The target is a winged helix-turn-helix transcriptional regulator from an unclassified Desulfovibrio, a member of a family of DNA-binding proteins; the sequence shown may be one domain of it.

Target sequence: MEKEQFRELKTGVVFGGRTYFCALELALELIGSKWKMMLLYHLRNGALRSSELQRRMRSISGKMFTQTARALEKEGLVAREIFPVIPPRVEYSLTPAGETAVPVIMQVGYWGKAVAAMERPEG

The site combines helical residues (Leu43, Arg44, Glu75, Pro96, Ala97, Glu99, Thr100, Val102, Pro103), strand residues (Phe15, Ala79, Leu94) and loop residues (Asn45, Gly46, Gly76, Leu77, Thr95). It is largely nonpolar, with charges at Arg44, Glu75 and Glu99.

The binder is a nanobody, numbered sequentially along the chain shown.

Starting binder sequence: QVQLVESGGGLVQPGGSLRLSCAASGFTFSLSRMAWFRQAPGKEREGVSWLGVVGNLATYVDSVKDRFTISRHNANNTVYLQMNMLKPEDTAIYYCAAQGPFTGSLGVSGFAYWGQGTQVTVSS

Co-folded model of the target and the binder:
């Protein structure tokens, strides 16, 4: 990381009316959980119905799904839309800010793959 | 000051093509979802196409799929709508719209900035 980029990561930032000690702290708050990253990733190709999104996030409980989706909505990374039909259709999508997190999340995944490969020295 | 200025509208025969342009200024264009809406005479304004900020994710209403293509050129702050195989029912005022980074609704209420519109008329 270049000196200027490193300095920017150490500088305190303001987001959502709160001051964070550094940009990394903010990033961890916004997307720094297993389920947040997975939810954002699965929305990368467009909006999904709530049931389909939850299905793609295999092993997530309904409670954890709702908590994760609402946290991302509150953070402004995910939008929830309720269609006035019977029964109501609920869809989730990325906001523009949420879209910008996808490349970062993919890099986290690539790093995880690399670490896993280190355990298999014969490949 | 935010400005969105549409151009490229006009009169065209059925089956023809037009390319709309929208020049944007006064906001961070590269971080904004851009969209085209249209309003036919006597009808409500409706979404036509939406373009995200990463990966050129484009969405279209079913009636224009495979005929319209939305694109953006971030270096010149411009969004485009290529309209092919035009039909009389495509006749409308077409509006360029921009959404802020933390809003995700795709309807009219989800867009904070609007152009004045450009007329597209498809008739023989």
């Amino acid at each position: 990381m270049e000196k200027e980029q490193f300095r920017e990561l150490k500088t305190g930032v303001v987001f959502g009316g709160r001051t964070y000690f550094c940009a990394l702290e903010l990033a961890l708050e916004l997307i720094g959980s297993k389920w947040k990253m997975m939810l954002l990733y699965h929305l990368r190709n467009g909006a999904l119905r709530s049931s389909e999104l939850q299905r793609r996030m295999r092993s997530i409980s309904g409670k954890m799904f709702t908590q994760t989706a609402r946290a991302l909505e509150k953070e402004g990374l995910v939008a929830r839309e309720i269609f006035p039909v019977i029964p109501p259709r609920v869809e989730y999508s990325l906001t523009p800010a949420g879209e910008t997190a996808v490349p970062v999340i993919m890099q986290v995944g690539y790093w995880g793959k690399a670490v896993a490969a280190m355990e298999r020295p014969e490949g | 000051q935010v400005q969105l200025v549409e151009s490229g509208g006009g009169l065209v025969q059925p089956g023809g093509s037009l390319r709309l342009s929208c020049a944007a200024s006064g906001f961070t264009f590269s971080l904004s979802r851009m969209a085209w809406f249209r309003q036919a005479p006597g009808k409500e304004r409706e979404g036509v196409s939406w373009l995200g900020v990463v990966g050129n994710l484009a969405t279209y209403v079913d009636s224009v799929k495979d005929r319209f293509t939305i694109s953006r050129h971030n270096a010149n702050n411009t969004v485009y709508l290529q309209m092919n195989m035009l039909k009389p029912e495509d006749t409308a005022i077409y509006y360029c719209a921009a959404q802020g980074p933390f809003t995700g609704s795709l309807g009219v209420s989800g867009f904070a900035y609007w152009g004045q519109g450009t007329q597209v008329t498809v008739s023989s």

Its three binding loops are CDR1, CDR2 and CDR3. Structures and binding outcomes alike are computed estimates based on predicted interfaces; none has been measured. Each mutant is compared with the working design, the best one so far.

## Mutant 1

The mutations are Leu31Asn in CDR1, Val54Ile in CDR2 and Pro101Ala in CDR3. In the starting design, Leu31 only grazes target Pro96 and Thr100. Val54 makes a backbone hydrogen bond to Glu99 and packs against Glu99, Thr100 and Pro103. Pro101 makes backbone hydrogen bonds to Thr95 and Ala97. Per the model, the trio probably impairs recognition of the target severely. The binder no longer settles in a confident position, so no new contacts can be read, and the three effects cannot be separated. The starting design remains the working design.

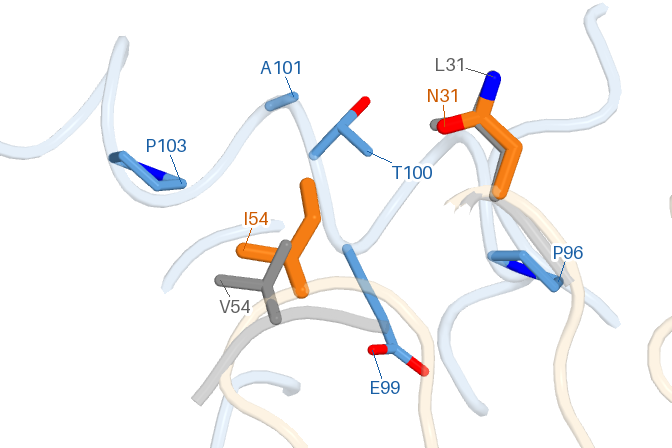
Leu31Asn and Val54Ile near target Pro96, Glu99, Thr100 and Pro103, with the old side chains gray, the new ones orange and the target's residues blue. Each close-up shows one of several predicted models, with close polar atoms joined by dashes; only those that persist from model to model count as bonds in the text.

## Mutant 2

The mutations are Arg33Ser in CDR1, with Gly104Tyr and Ser105Met in CDR3. Arg33 hydrogen-bonds through its side chain to the backbone of target Leu94, packs on Pro96 and forms a salt bridge with Glu99. Gly104 lies at the fringe of Ala79, Ser93 and Thr95, while Ser105 has no steady contact. If we introduce all three, what we will see, by this prediction, is much looser binding. The pose is again unreliable. Serine cannot replace arginine's charge opposite Glu99, which may contribute, but the other two changes may matter as much. The working design is unchanged.

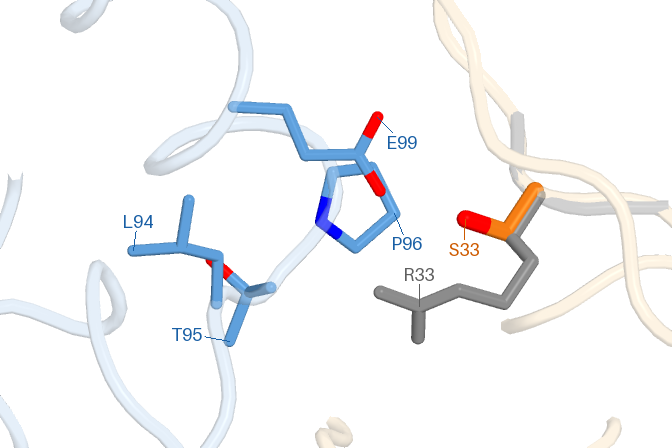
Arg33Ser beside target Leu94, Pro96 and Glu99.

## Mutant 3

The single mutation is Phe102Gly in CDR3. Phe102 packs its aromatic ring against target Phe15, Gly76 and Ala97. On this prediction, Phe102Gly would make binding much weaker. No dependable placement emerges for the mutant. The likely reason is that glycine has no side chain to fill this nonpolar patch. Phe102 stays.

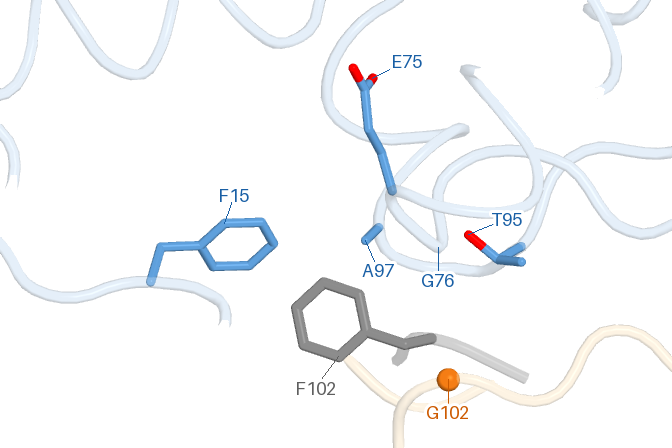
Phe102Gly facing target Phe15, Gly76 and Ala97.

## Mutant 4

The mutation is Val53His in CDR2. Val53 packs on target Pro96 and Glu99 and makes a backbone hydrogen bond to Glu99. Given Val53His, the model would expect binding that is greatly diminished. The modelled complex loses its confident pose. Histidine is larger and more polar than valine, and probably suits the contact with Pro96 less well. Val53 stays.

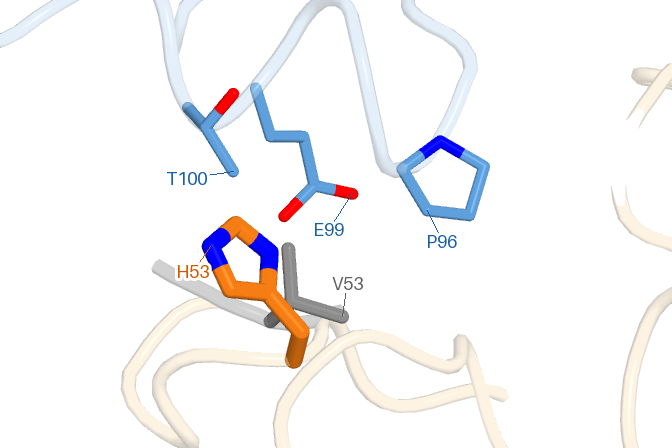
Val53His near target Pro96, Glu99 and Thr100.

## Mutant 5

The same position now receives Val53Pro, replacing the valine that packs on target Pro96 and Glu99 and hydrogen-bonds to Glu99 through its backbone. Per the model, Val53Pro probably enhances recognition of the target. Pro53 packs on Pro96, Glu99 and Thr100, and Leu57 now packs on Glu99. In exchange, the backbone hydrogen bonds from positions 53 and 54 to Glu99 disappear, as does Val54's packing on Thr100. A compact, nonpolar proline probably suits this surface well enough to offset those losses. Pro53 joins the working design.

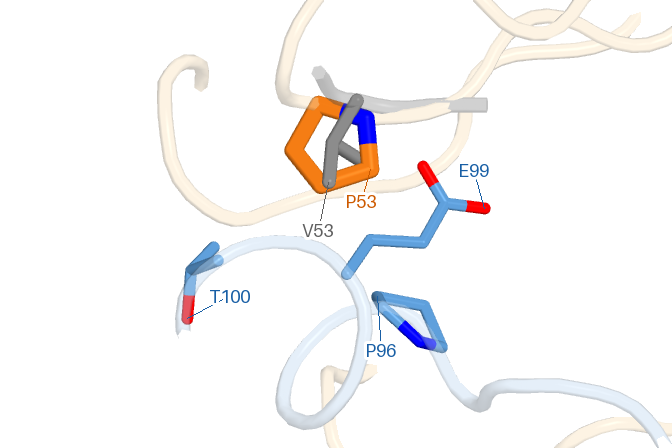
Val53Pro against target Pro96, Glu99 and Thr100.

## Mutant 6

The mutations are Leu31Gln in CDR1, with Gly52Glu and Val54Leu in CDR2. Leu31 touches target Pro96 and Thr100 only lightly, Gly52 skims Glu99, and Val54 packs on Glu99 and Pro103. If we introduce this trio, what we will see, as modelled, is much looser binding. No trustworthy pose remains. Gly52Glu brings a negative charge towards Glu99, so repulsion is one possible contributor, though the mutant does not isolate it. The working design keeps its residues.

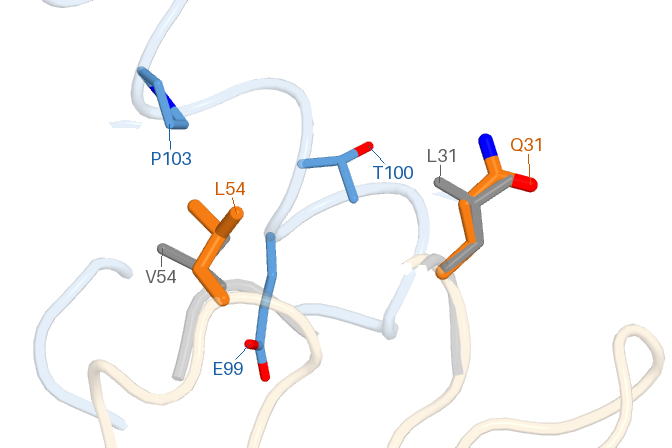
Leu31Gln and Val54Leu near target Glu99, Thr100 and Pro103.

## Mutant 7

The mutation is Gly55Leu in CDR2. Gly55 has no steady contact with the target. On this prediction, Gly55Leu would make binding stronger. Leu55 packs on Arg44, Glu99 and Val102 and makes a backbone hydrogen bond to Glu99. Val54 regains its own backbone hydrogen bond to Glu99 and its packing on Thr100, and Leu57 reaches Arg44, while Pro53 gives up Thr100. The likely gain is a nonpolar side chain where there was none. Leu55 is carried forward.

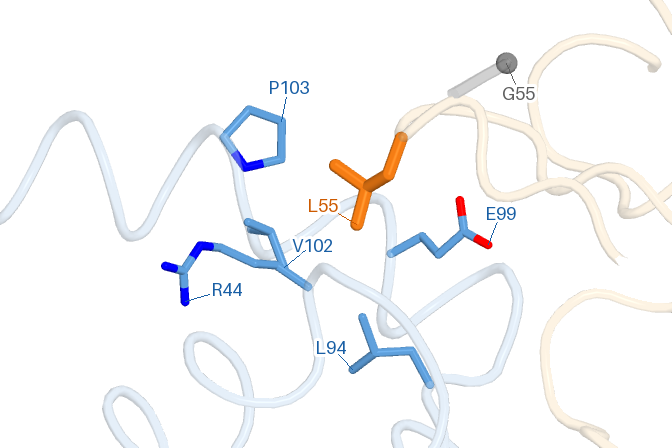
Gly55Leu beside target Arg44, Glu99 and Val102.

## Mutant 8

The mutations are Leu57Ile in CDR2, with Phe102Tyr and Gly104Asn in CDR3. Leu57 packs on target Arg44 and Asn45, Phe102 on Phe15, Gly76 and Ala97, and Gly104 brushes Ala79 and Thr95. Given these changes, the model would expect binding that is greatly diminished. Ile57 loses Arg44 and Tyr102 loses Phe15. Asn104 gains packing on Ala79 and Thr95 and hydrogen bonds to Ser93 and the backbone of Leu94, but Arg33 loses its own bond to Leu94. The new polar contacts apparently do not compensate; which mutation does most harm is unknown. None is kept.

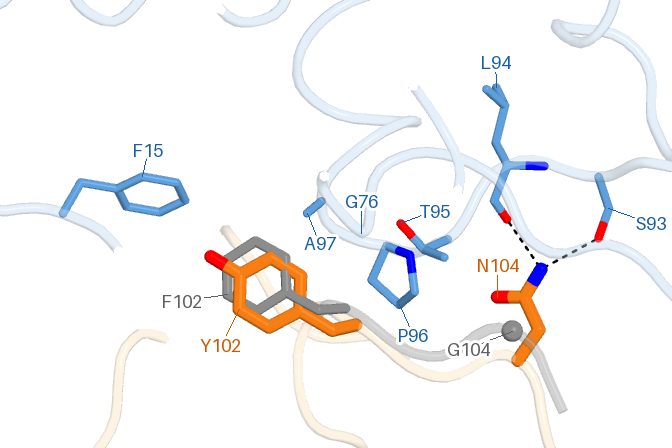
Phe102Tyr and Gly104Asn among target Phe15, Gly76, Ser93, Leu94 and Ala97.

## Mutant 9

The mutation is Leu55His in CDR2. Leu55 packs on target Arg44, Glu99 and Val102, with a backbone hydrogen bond to Glu99. Per the model, Leu55His probably impairs recognition of the target severely. His55 packs only on Val102. The backbone hydrogen bonds from 55 and 54 to Glu99 are lost, as is Leu57's contact with Arg44. Histidine's greater polarity probably suits this nonpolar packing poorly. Leu55 stays.

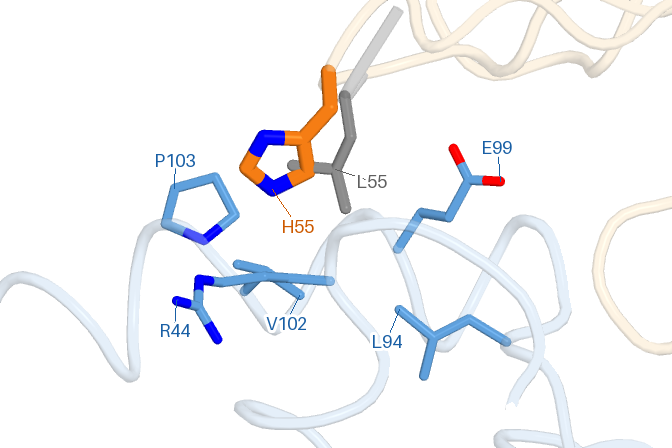
Leu55His near target Arg44, Glu99 and Val102.

## Mutant 10

Three aromatic residues enter together: Leu31Tyr in CDR1, Pro53Tyr in CDR2 and Gly104Phe in CDR3. Leu31 lightly meets target Pro96 and Thr100, Pro53 packs on Pro96 and Glu99, and Gly104 sits at the edge of Ala79 and Thr95. If we introduce all three, what we will see, on this estimate, is much looser binding. The model cannot place the binder with confidence. The added bulk may be more than the interface accommodates, but no single residue can be blamed. The working design stands.

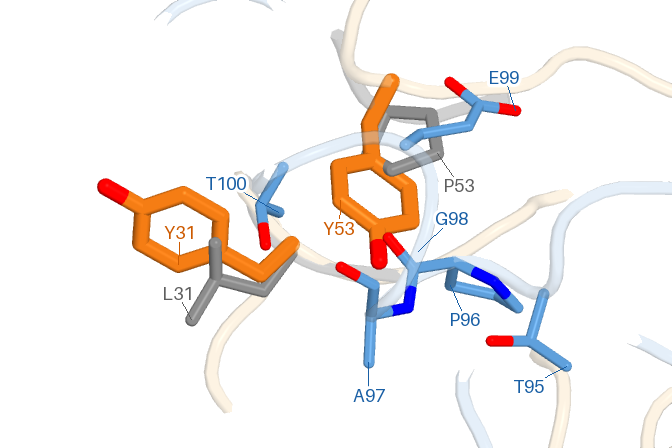
Leu31Tyr and Pro53Tyr near target Pro96, Glu99 and Thr100.

## Mutant 11

The mutations are Leu55Asn in CDR2, with Phe102Val and Thr103Trp in CDR3. Leu55 packs on target Arg44, Glu99 and Val102 and hydrogen-bonds to Glu99 through its backbone. Phe102 covers Phe15, Gly76 and Ala97, and Thr103 just reaches Thr95 and Pro96. On this prediction, the combination would make binding much weaker. The pose becomes uncertain. Asparagine is polar and valine lacks an aromatic ring, so both may weaken nonpolar packing, but their shares are unresolved. All three mutations are dropped.

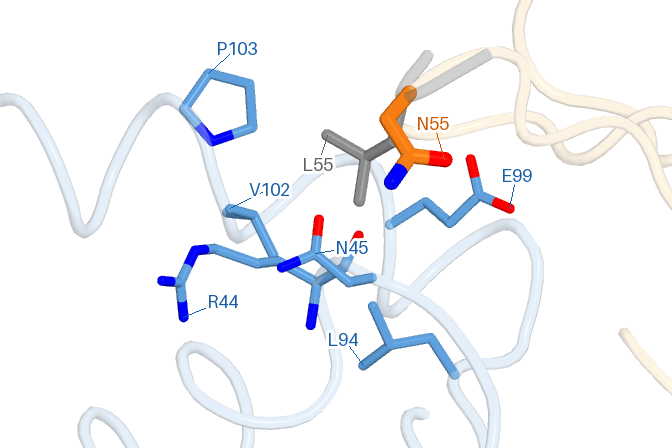
Leu55Asn near target Arg44, Glu99, Val102 and Pro103.

## Mutant 12

The mutation is Leu55Met in CDR2, replacing the leucine that packs on target Arg44, Glu99 and Val102 and makes a backbone hydrogen bond to Glu99. Given Leu55Met, the model would expect binding that is diminished. Met55 packs on Val102 and Pro103, but no longer on Arg44 or Glu99, and the backbone bond is gone. Methionine is also nonpolar, so polarity is not the issue; its different shape may favor a less useful set of contacts. Leu55 stays.

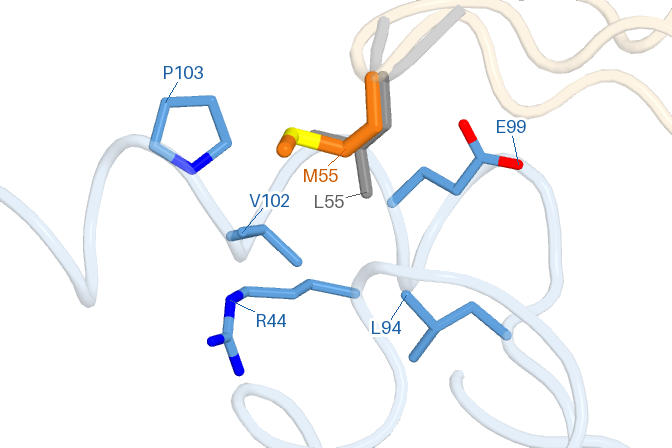
Leu55Met near target Arg44, Glu99, Val102 and Pro103.

## Mutant 13

The mutation is Val54Lys in CDR2. Val54 makes a backbone hydrogen bond to target Glu99 and packs on Glu99, Thr100 and Pro103. Per the model, Val54Lys probably impairs recognition of the target severely. Lys54 gains a salt bridge with Glu99, a side-chain hydrogen bond to the backbone of Arg44 and packing on Asn45. Yet the whole pose shifts: Arg33 loses Leu94 and Pro96 and pairs with Glu81 instead, and Pro53 leaves Pro96. The long, charged side chain probably cannot replace valine's compact nonpolar packing. Val54 stays.

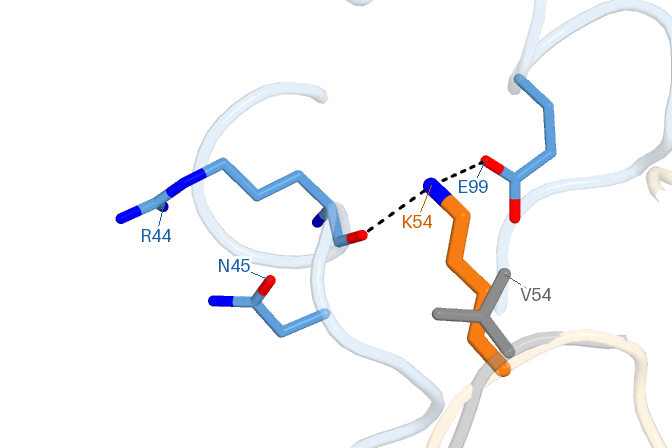
Val54Lys near target Arg44, Asn45 and Glu99.

## Mutant 14

The mutations are Ser32His in CDR1, with Gly100Arg and Thr103Val in CDR3. Ser32 has no steady target contact, Gly100 barely meets Pro96, and Thr103 lies at the margin of Thr95 and Pro96. If we introduce all three, what we will see, according to the model, is tighter binding. The new residues touch the target no more than the old ones did; the one recorded gain is Pro101 packing on Ala97. The contacts do not explain the improvement, nor show which mutation matters. All three enter the working design.

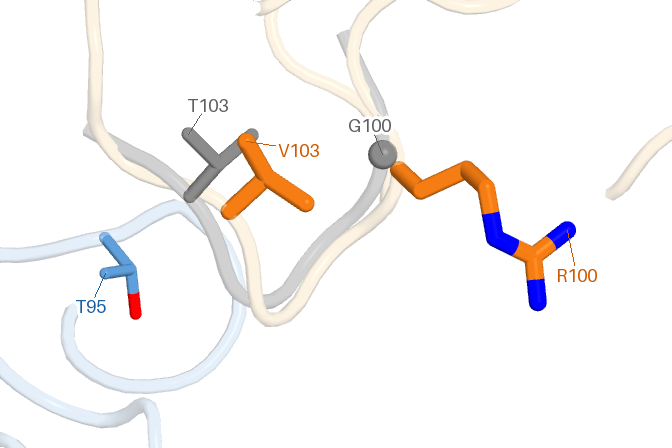
Gly100Arg and Thr103Val near target Thr95.

## Mutant 15

The mutation is Leu55Tyr in CDR2. Leu55 still packs on target Arg44, Glu99 and Val102, with its backbone hydrogen bond to Glu99. On this prediction, Leu55Tyr would make binding much weaker. Tyr55 packs on Arg44, Val102 and Pro103, but loses Glu99. Val54 also loses its contacts with Glu99, and Leu57 leaves Arg44. Arg33 gains a salt bridge with Glu99, evidently not enough to compensate. The larger aromatic side chain probably disturbs its CDR2 neighbors. Leu55 stays.

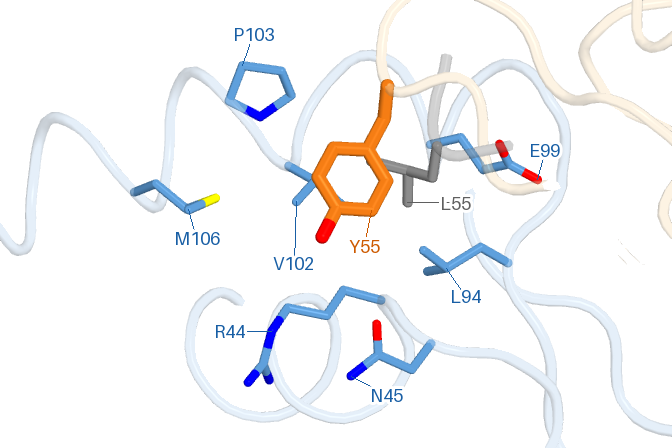
Leu55Tyr near target Arg44, Glu99, Val102 and Pro103.

## Mutant 16

Leu55Gly returns position 55 to its original residue, removing the leucine that packs on target Arg44, Glu99 and Val102 and hydrogen-bonds to Glu99 through its backbone. Given Leu55Gly, the model would expect binding that is diminished. Gly55 scarcely meets Glu99, and Val54 loses Thr100. Pro53 gains Thr100 and binder Gln99 gains Pro96. Losing the nonpolar side chain probably outweighs these gains. Leu55 stays.

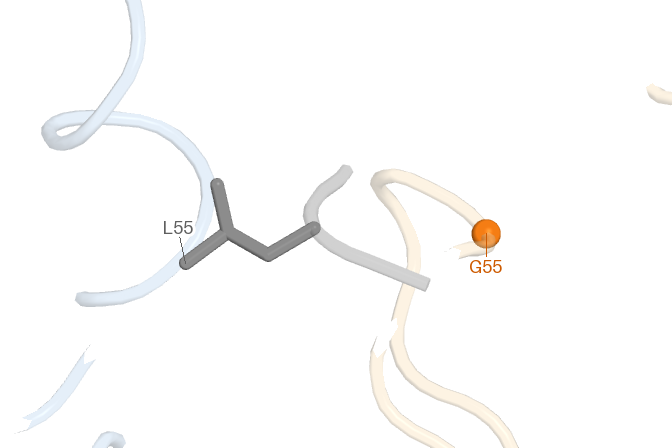
Leu55Gly in CDR2, with no target residue close enough to be drawn.

## Mutant 17

The mutation is Gly104Ser in CDR3. Gly104 only skirts target Ala79 and Thr95. Per the model, Gly104Ser probably impairs recognition of the target. Ser104 has the same marginal contacts, but nearby Pro101 loses its backbone hydrogen bond to Thr95. Even a small added side chain may disturb the loop here. Gly104 stays.

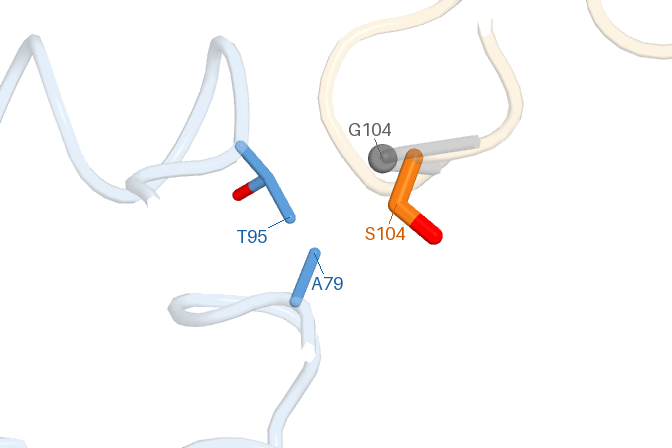
Gly104Ser near target Ala79 and Thr95.

## Mutant 18

The mutations are Pro53Ser and Leu57Arg in CDR2, with Pro101Leu in CDR3. Pro53 packs on target Pro96 and Glu99, and Leu57 on Arg44, Asn45, Gly46 and Glu99. Pro101 packs on Ala97 and makes backbone hydrogen bonds to Thr95 and Ala97. If we introduce this trio, what we will see, in the model, is much looser binding. Ser53 gains hydrogen bonds to Glu99 and Arg57 one to the backbone of Asn45, but Leu101 loses Thr95, and Val54 no longer packs on Glu99. Polar gains seem not to repay lost nonpolar packing, though the shares remain unknown. The working design is unchanged.

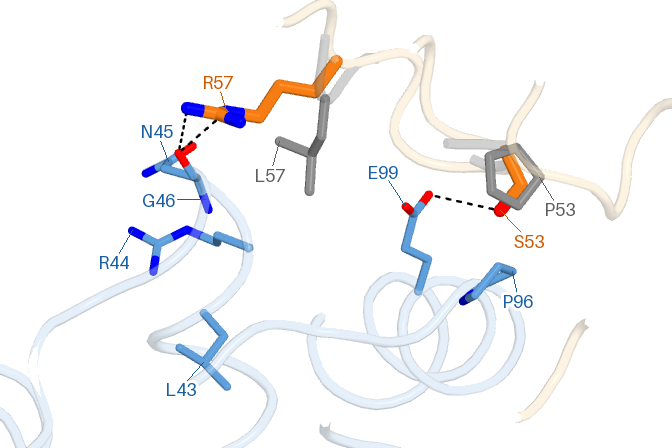
Pro53Ser and Leu57Arg near target Arg44, Asn45, Gly46, Pro96 and Glu99.

## The best design

The best design is the one from mutant 14, carrying Ser32His, Val53Pro, Gly55Leu, Gly100Arg and Thr103Val. It is predicted to bind far better than the starting design, with a confident modelled interface.

Final binder sequence: QVQLVESGGGLVQPGGSLRLSCAASGFTFSLHRMAWFRQAPGKEREGVSWLGPVLNLATYVDSVKDRFTISRHNANNTVYLQMNMLKPEDTAIYYCAAQRPFVGSLGVSGFAYWGQGTQVTVSS

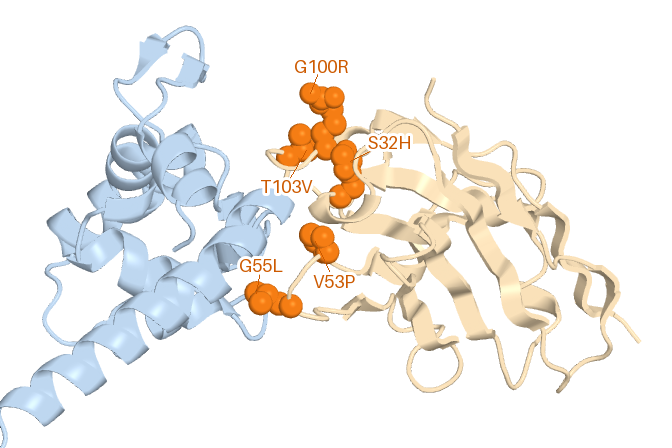
The whole complex, with the target pale blue, the binder pale orange and the side chains that differ from the start shown as orange spheres.

## What this target wants from a binder

The predictions favor a compact, nonpolar CDR2 against target Arg44, Pro96, Glu99, Thr100, Val102 and Pro103. At position 53, proline improves on valine, while histidine does badly alone and tyrosine and serine fail in combinations. At 54, valine is favored over lysine; isoleucine and leucine were tried only alongside other changes. At 55, leucine is preferred to glycine, methionine, histidine and tyrosine, each tested alone, so being nonpolar is not sufficient. Leucine at 57 also packs well, but its replacements were never isolated.

In CDR3, position 102 needs an aromatic side chain against Phe15, Gly76 and Ala97. Phenylalanine is clearly favored over glycine; tyrosine and valine remain unresolved. Pro101 supplies backbone hydrogen bonds to Thr95 and Ala97, and Gly104 is best left without a side chain, since even serine is predicted to cost binding. In CDR1, Arg33 reaches the backbone of Leu94 and packs on Pro96, but its importance was tested only in company.

The predictions advise against trading nonpolar packing for new polar or charged contacts, even near Glu99. The joint benefit of His32, Arg100 and Val103 is worth keeping, but its cause is unknown.